The target was a bacterial acyl carrier protein.

Target sequence: MSVEDKVKKIIAEKLGVEIDKVVPEASFVDDLGADSLDLVELIMSMEEEFETDISDEVAEKLLTVKDVIDYINSH

Starting binder sequence: DDLDIEDIELMLILFREIRSALRELVRAFKQKHHGHDDDEDIERALRRIRQILRIFRERFPDTPAYSEFQSFVFSFLLRLFRFVRNQ

Backbone model:
Amino acid sequence: MSVEDKVKKIIAEKLGVEIDKVVPEASFVDDLGADSLDLVELIMSMEEEFETDISDEVAEKLLTVKDVIDYINSH
Amino acid sequence: DDLDIEDIELMLILFREIRSALRELVRAFKQKHHGHDDDEDIERALRRIRQILRIFRERFPDTPAYSEFQSFVFSFLLRLFRFVRNQ
């Protein structure tokens, strides 16, 4: 399973949305309906799944599905 | 596009309520650490936080005010949960 496929699966599960809605340009807040707690769970799930650290400053800038995929691919 | 005085008053109420709910959440984590209460107090504080966020979003959708409110709560919760995880 590719990084992109894993990221999309986690997002769909944590936000309770259909995976077809999890497109790279989708905004977590504006398009996928995430609230602050959803975003915290998402960030921490990504850290666990990909065994990476996401600084507070970076986390605040991960606004779209693509942002997360790009971050994971570069680390 | 312009906020009236009633909107400003509601925003002030929601800021006060979220500060109160976040303090309750911190207090609940402190009590769990000392063995007093279980996860029920934490879950109650989180439900209150979600409700306040929902009210703000429903009343002020697609506004910079909601975006800033959400960002503040996100940053606070992320730092708190990471702090608790590392204890």
């Amino acid at each position: 399973m590719s990084v992109e496929d894993k990221v999309k699966k986690i997002i769909a599960e944590k936000l309770g949305v259909e995976i077809d809605k999890v497109v790279p340009e989708a905004s977590f807040v504006d398009d996928l309906g995430a609230d602050s707690l959803d975003l915290v769970e998402l960030i921490m799930s990504m850290e666990e799944e990909f065994e990476t650290d996401i600084s507070d400053e970076v986390a605040e800038k991960l606004l779209t599905v693509k942002d997360v995929i790009d971050y994971i691919n570069s680390h | 596009d312009d906020l009236d005085i009633e909107d400003i008053e509601l925003m002030l109420i929601l800021f006060r309520e979220i500060r109160s709910a976040l303090r309750e959440l911190v207090r609940a984590f402190k009590q769990k650490h000392h063995g007093h209460d279980d996860d029920e107090d934490i879950e109650r504080a989180l439900r209150r936080i979600r409700q306040i966020l929902r009210i703000f979003r429903e009343r002020f959708p697609d506004t910079p005010a909601y975006s800033e409110f959400q960002s503040f709560v996100f940053s606070f919760l992320l730092r708190l949960f990471r702090f608790v995880r590392n204890q």

Every structure and every verdict on binding below came from computation rather than measurement.

For the binder carrying F81L, the predicted association with the target was on par with that of the starting design, the first parent. On the binder's third helix, F81 had lain against the target's L37, V40 and M44. Leucine kept V40 and M44 but no longer reached L37, suggesting that a smaller hydrophobic side chain could do most of the same work. The mutation was not retained.

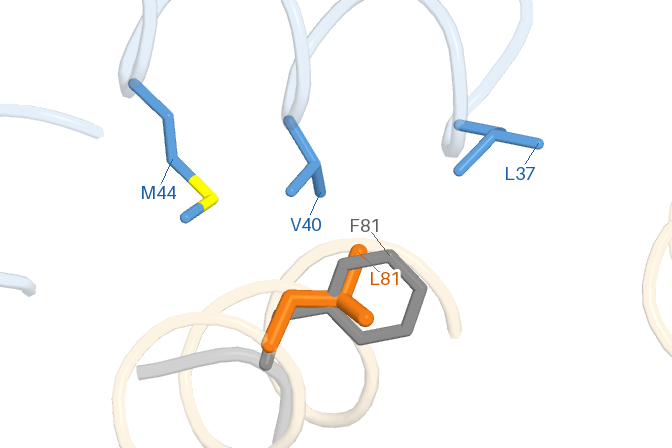
Binder mutation F81L beside target L37, V40 and M44, with the old side chain in gray, the new one in orange and target residues in blue. Only one of the repeated predictions is pictured each time, with dashes for its possible hydrogen bonds; the description keeps to bonds found in a majority of the models.

R82T, one residue further along, probably made no difference to predicted binding. The arginine had formed salt bridges with the target's E47 and D56 and a hydrogen bond to the backbone of I54. Threonine replaced these with a hydrogen bond to D56. Nearby, binder L77 gained contact with target S36 and binder L78 shifted from target V40 to A59, while binder R79 lost its salt bridge to D56 and R85 left target M44. The new contacts may have offset the losses, and the parent was kept.

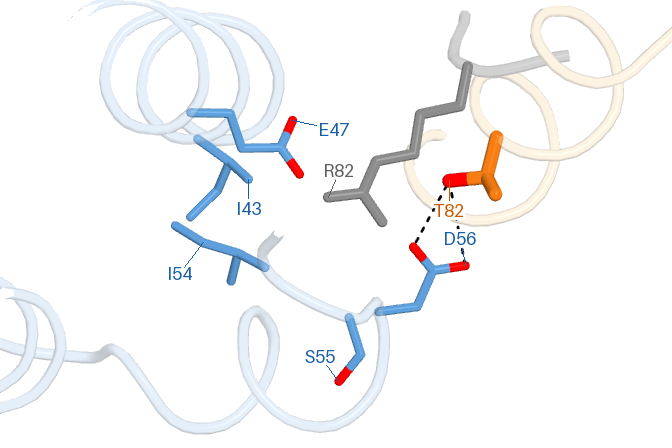
Binder mutation R82T with target E47, I54 and D56.

In the models, the R82Q mutant seemed to bind less strongly than the parent and was discarded. Glutamine, polar but uncharged, only grazed the target's E47, I54 and D56. Since threonine had been tolerated, loss of charge was unlikely to be the whole explanation. More plausibly, glutamine gave up the arginine's interactions without forming a firm one of its own.

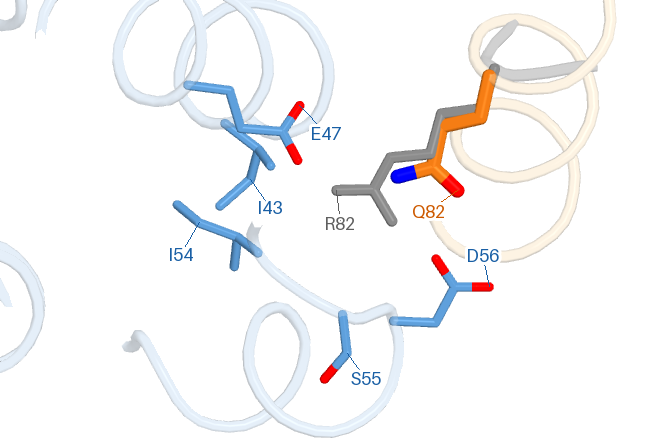
Binder mutation R82Q with target E47, I54 and D56.

With R50I, on the binder's second helix, the computed association was strongly disfavored relative to the parent. R50 had paired with the target's D35 and D38 while resting against L37. The mutant could not be placed reliably on the target, so its contacts were unknown. Isoleucine can neither balance a carboxylate's charge nor hydrogen bond to it through its side chain, a likely drawback beside these aspartates.

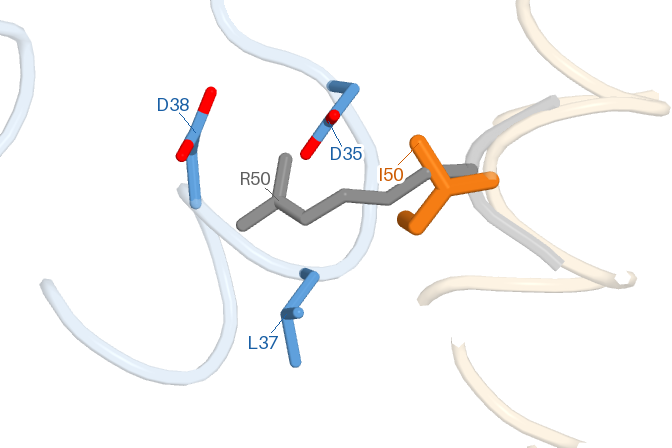
Binder mutation R50I with target D35, L37 and D38.

Together, L46Q on the second helix and F74M on the third probably impaired predicted binding, and neither was kept. Q46 still touched the target's L37, as leucine had. F74 had spread across target S36, L39, V40, I43, A59 and E60, whereas methionine held only L39 and A59. Binder S71 gained a hydrogen bond to target E60, and binder L78 reached target M44. Loss of the broad aromatic surface was a plausible cause, although the mutations were not tested separately.

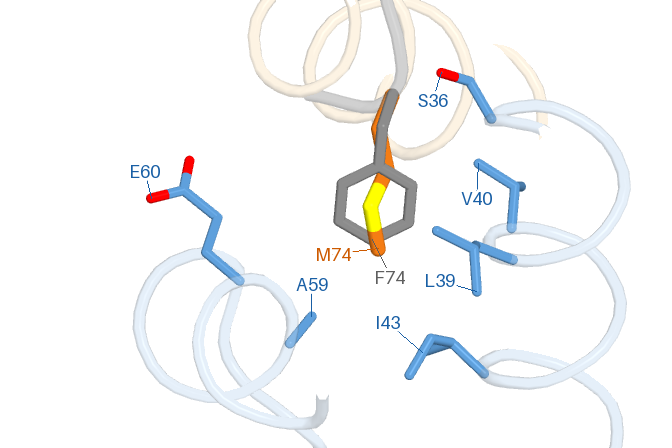
Binder mutation F74M with target S36, L39, V40, I43, A59 and E60.

The modelled L78H mutant appeared to bind less strongly than the parent. On the third helix, leucine had covered the target's V40 and I43. Histidine kept I43 but left V40, instead touching and hydrogen bonding to D56. Binder F74 also lost target S36, and binder R82 lost its salt bridge to target E47. The new hydrogen bond apparently did not repay the cost of putting a polar ring on a hydrophobic patch.

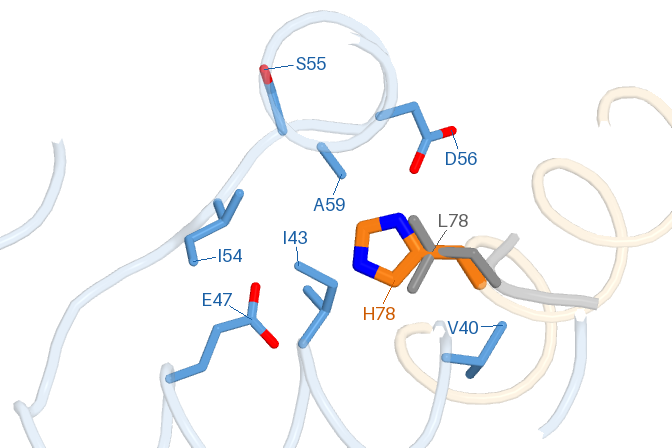
Binder mutation L78H with target V40, I43 and D56.

For the binder carrying R50Y and F81N, the predicted association fell far below the parent's. No trustworthy arrangement of the complex emerged. Tyrosine removed the positive charge facing the target's D35 and D38, and asparagine put a small polar group where phenylalanine had covered target L37, V40 and M44. Either mutation, or both, could have been responsible.

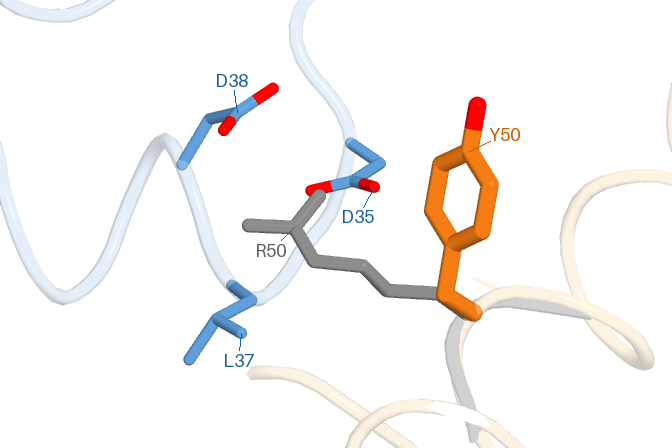
Binder mutation R50Y, laid onto the parent's pose, with target D35, L37 and D38.

R50M was predicted to impair binding severely, and the binder's position on the target was again uncertain. Methionine is long and flexible like arginine, but has no charged or hydrogen-donating tip for the target's D35 and D38. Taken with the isoleucine result, this suggested that hydrophobic contact with target L37 was not enough at this position.

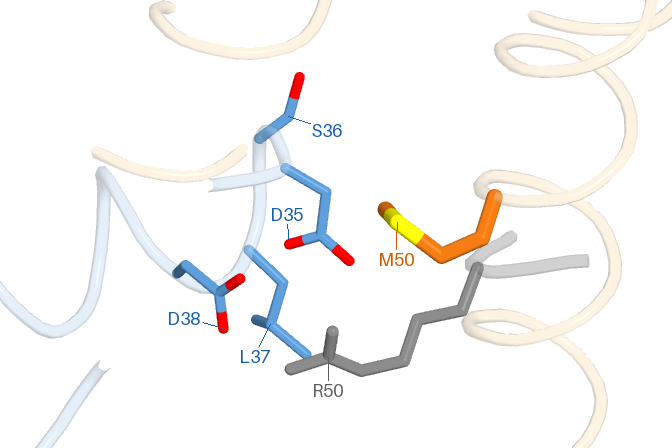
Binder mutation R50M with target D35, L37 and D38.

It seemed from the calculation that the L77W mutant bound far less strongly than the parent. L77, on the third helix, had sat against the target's L37. The mutant gave no dependable model of the complex, so the cause could only be inferred. The large, rigid indole probably did not fit a space suited to leucine.

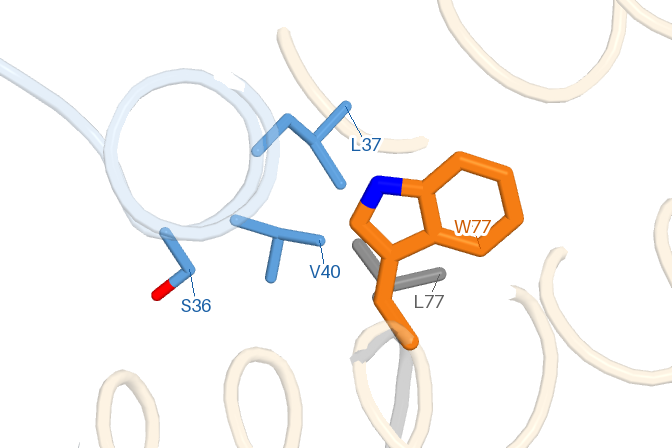
Binder mutation L77W with target S36, L37 and V40.

When R79A and F81W were combined on the third helix, the computed association was heavily disfavored. Alanine lost the arginine's salt bridge to the target's D56 and made no lasting contact. Tryptophan touched target V40 and M44 but not L37. Leucine had shown that same pattern at position 81 without penalty, so losing L37 hardly explained the result. The missing charge or the indole's bulk might have, and the starting design remained the parent.

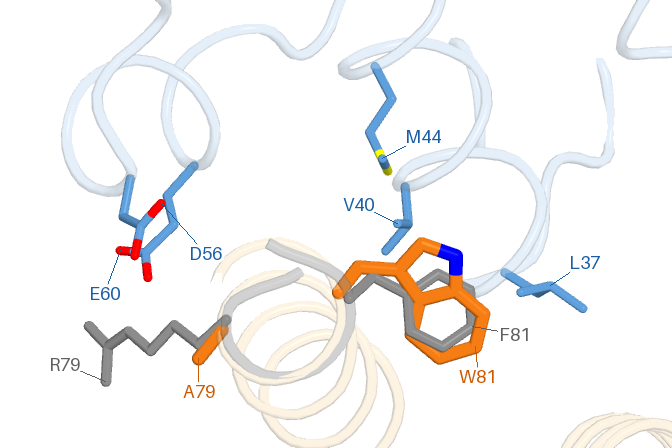
Binder mutations R79A and F81W with target L37, V40, M44 and D56.

S75I, also on the third helix, probably improved predicted binding. Serine had hydrogen bonded to the target's E60, whereas isoleucine lay against that residue. Binder F74 lost its contact with E60, and binder R79 settled against target D56. A glutamate has nonpolar carbons behind its charged tip, and covering them may have been worth more than a hydrogen bond for which water could compete. This mutant became the parent.

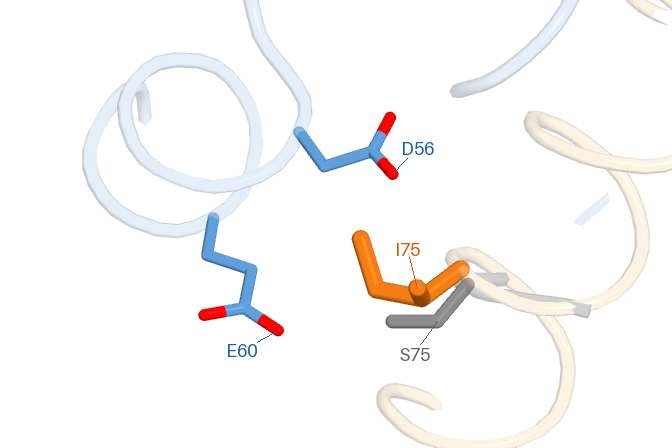
Binder mutation S75I with target D56 and E60.

In the models, the R82K mutant appeared to bind more strongly than this new parent. Lysine preserved the salt bridge to the target's E47 and the hydrogen bond to the I54 backbone, but gave up the bridge to D56. The contacts alone did not explain the gain, though the more compact charged group may have fitted the site better. R82K was carried forward with S75I.

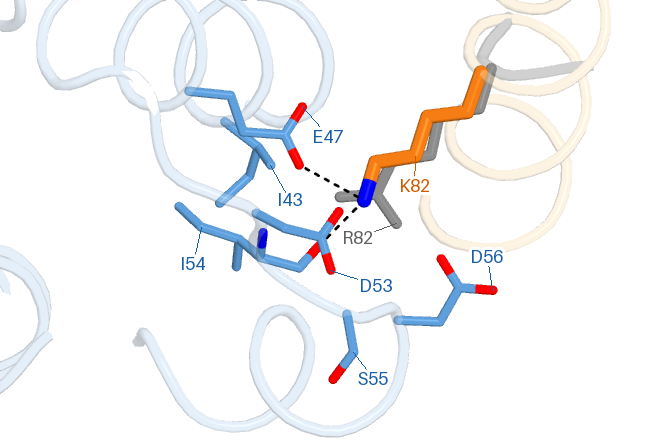
Binder mutation R82K with target E47, I54 and D56.

For the binder carrying I8H and R50H, the predicted association was much less favorable than the parent's. Position 8, on the first helix, had no persistent contact with the target before or after mutation. H50 hydrogen bonded to the target's D35 but lacked the arginine's salt bridges to D35 and D38 and its contact with L37. Those losses could have mattered, as could an effect of I8H on the binder's own fold. The pair was rejected.

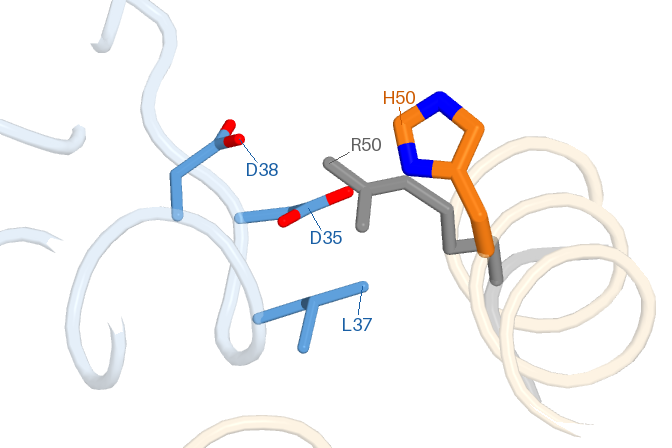
Binder mutation R50H with target D35, L37 and D38.

L46K and R50H together probably improved predicted binding. K46 kept the leucine's contact with the target's L37 and added a salt bridge to E41, a role that suited lysine's hydrocarbon stem and charged tip. H50 again hydrogen bonded to target D35 in place of the arginine's salt bridges, but now also rested on D35 and L37. Binder L53, F74 and L77 gained contact with target D35, E60 and V40, respectively. Binder Q70 lost a hydrogen bond to target S36, and binder R79 lost its close packing on target D56.

Arginine was therefore not indispensable at position 50. The contrast with the preceding mutant could have reflected the presence of L46K, the absence of I8H, or both. The double mutant became the parent.

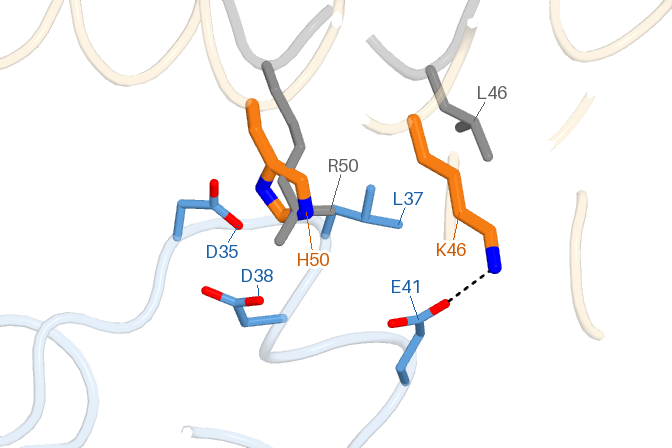
Binder mutations L46K and R50H with target D35, L37, D38 and E41.

The modelled L53N mutant seemed to bind about as strongly as the parent. On the second helix, asparagine maintained the leucine's contact with the target's D35 and added hydrogen bonds to D35 and S36. Binder H50 stopped packing against D35, and binder Q70 rearranged its hydrogen bonding to S36. Polar groups must shed water to pair, which may explain why the extra bonds brought no net gain. Leucine was retained.

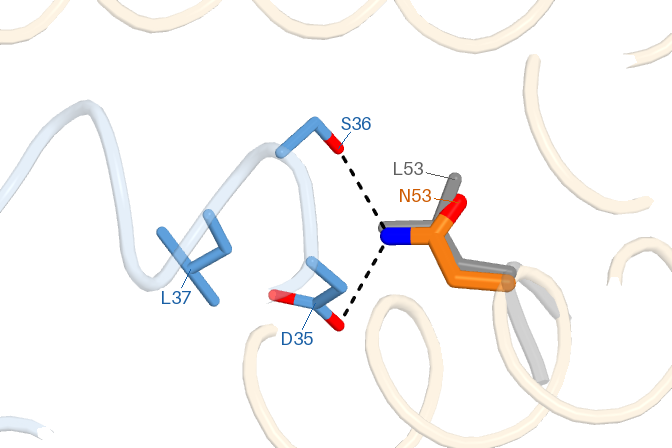
Binder mutation L53N with target D35, S36 and L37.

With K46S and K82V, the computed association was strongly disfavored relative to the parent. S46 lost the salt bridge to the target's E41 and scarcely reached L37. K82 had touched target M44 as well as engaging E47 and the I54 backbone, whereas valine only brushed M44. Both replacements shortened a side chain and removed a positive charge, and their shares in the loss could not be separated.

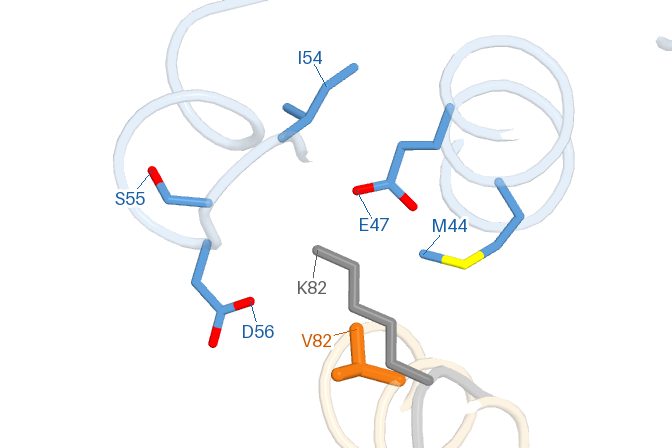
Binder mutation K82V with target M44, E47 and I54.

Q70H, on the third helix, probably left predicted binding unchanged and was not adopted. In the parent, residue 70 hydrogen bonded to the target's S36 through its own backbone. Histidine preserved that bond and added some contact with S36. A main-chain interaction can survive a change of side chain, which likely accounted for the tolerance.

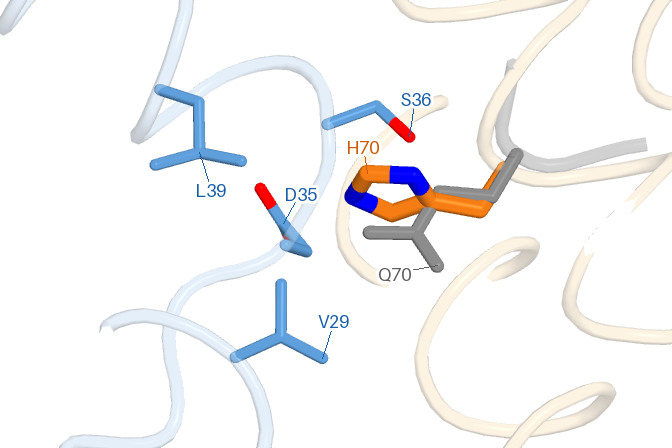
Binder mutation Q70H with target V29, D35, S36 and L39.

It appeared from the calculation that the L77F mutant bound much less strongly than the parent. Leucine by now touched both L37 and V40 of the target. Phenylalanine kept only L37, and binder H50 no longer packed against target D35. As with tryptophan, the likely difficulty was an aromatic ring too bulky or too rigid for the site.

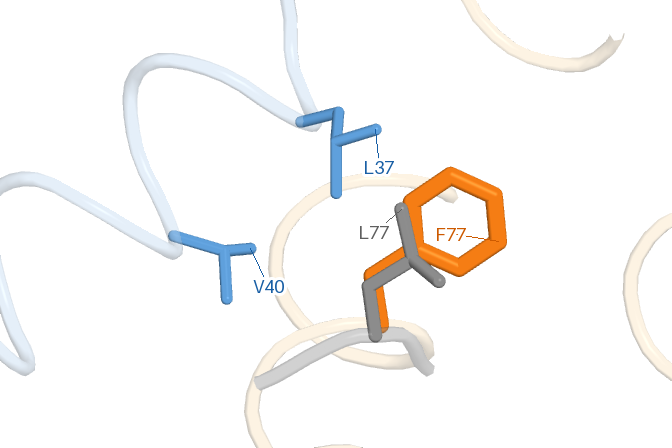
Binder mutation L77F with target L37 and V40.

For the binder carrying K46H and H50K, the predicted association was far weaker than the parent's. H46 stayed against the target's L37 but lost the salt bridge to E41. K50 also touched L37 and formed salt bridges with target D35 and D38, much as the original arginine had. Binder F74 lost target E60 and binder L77 lost target V40, while binder R79 regained packing on target D56. Restoring charge at position 50 evidently did not make up for the other changes, and the parent was kept.

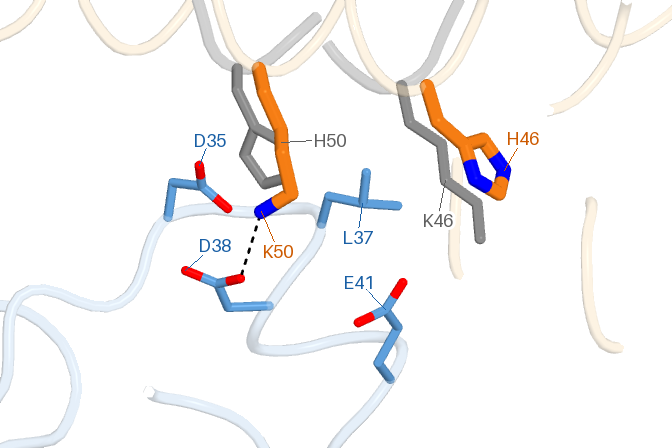
Binder mutations K46H and H50K with target D35, L37, D38 and E41.

The best design overall thus carried L46K, R50H, S75I and R82K. It was predicted to bind far better than the starting design, with a confidently modelled interface.

Final binder sequence: DDLDIEDIELMLILFREIRSALRELVRAFKQKHHGHDDDEDIERAKRRIHQILRIFRERFPDTPAYSEFQSFVFIFLLRLFKFVRNQ

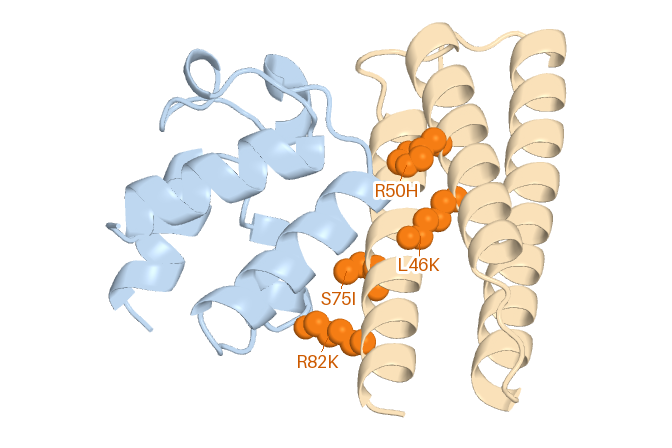
The final complex, with the target in pale blue, the binder in pale orange and the side chains that differ from the start as orange spheres.

Taken together, the predictions favored a hydrophobic face on the binder's third helix, covering the target's L37, L39, V40, I43, M44 and A59. This meant phenylalanine at binder position 74, leucine at 77 and 78, and phenylalanine or leucine at 81, with isoleucine at 75 against target E60. Around that core, they favored long, positive side chains facing the target's acidic residues: binder K46 at E41, R79 at D56, and K82 and R85 at E47. Position 50 did best with a hydrogen bond donor that contacted both D35 and L37 of the target, either arginine or, in combination with K46, histidine. Positions 53 and 70 accepted the polar replacements tried.

The predictions disfavored aromatic rings at binder position 77, histidine at 78, purely hydrophobic side chains at 50 and glutamine at 82. Combinations that removed the charge at 46 or 79, or replaced the ring at 74, also fared badly, though the individual causes were unresolved. Added hydrogen bonds and salt bridges brought no predicted advantage when they came at the expense of the hydrophobic fit.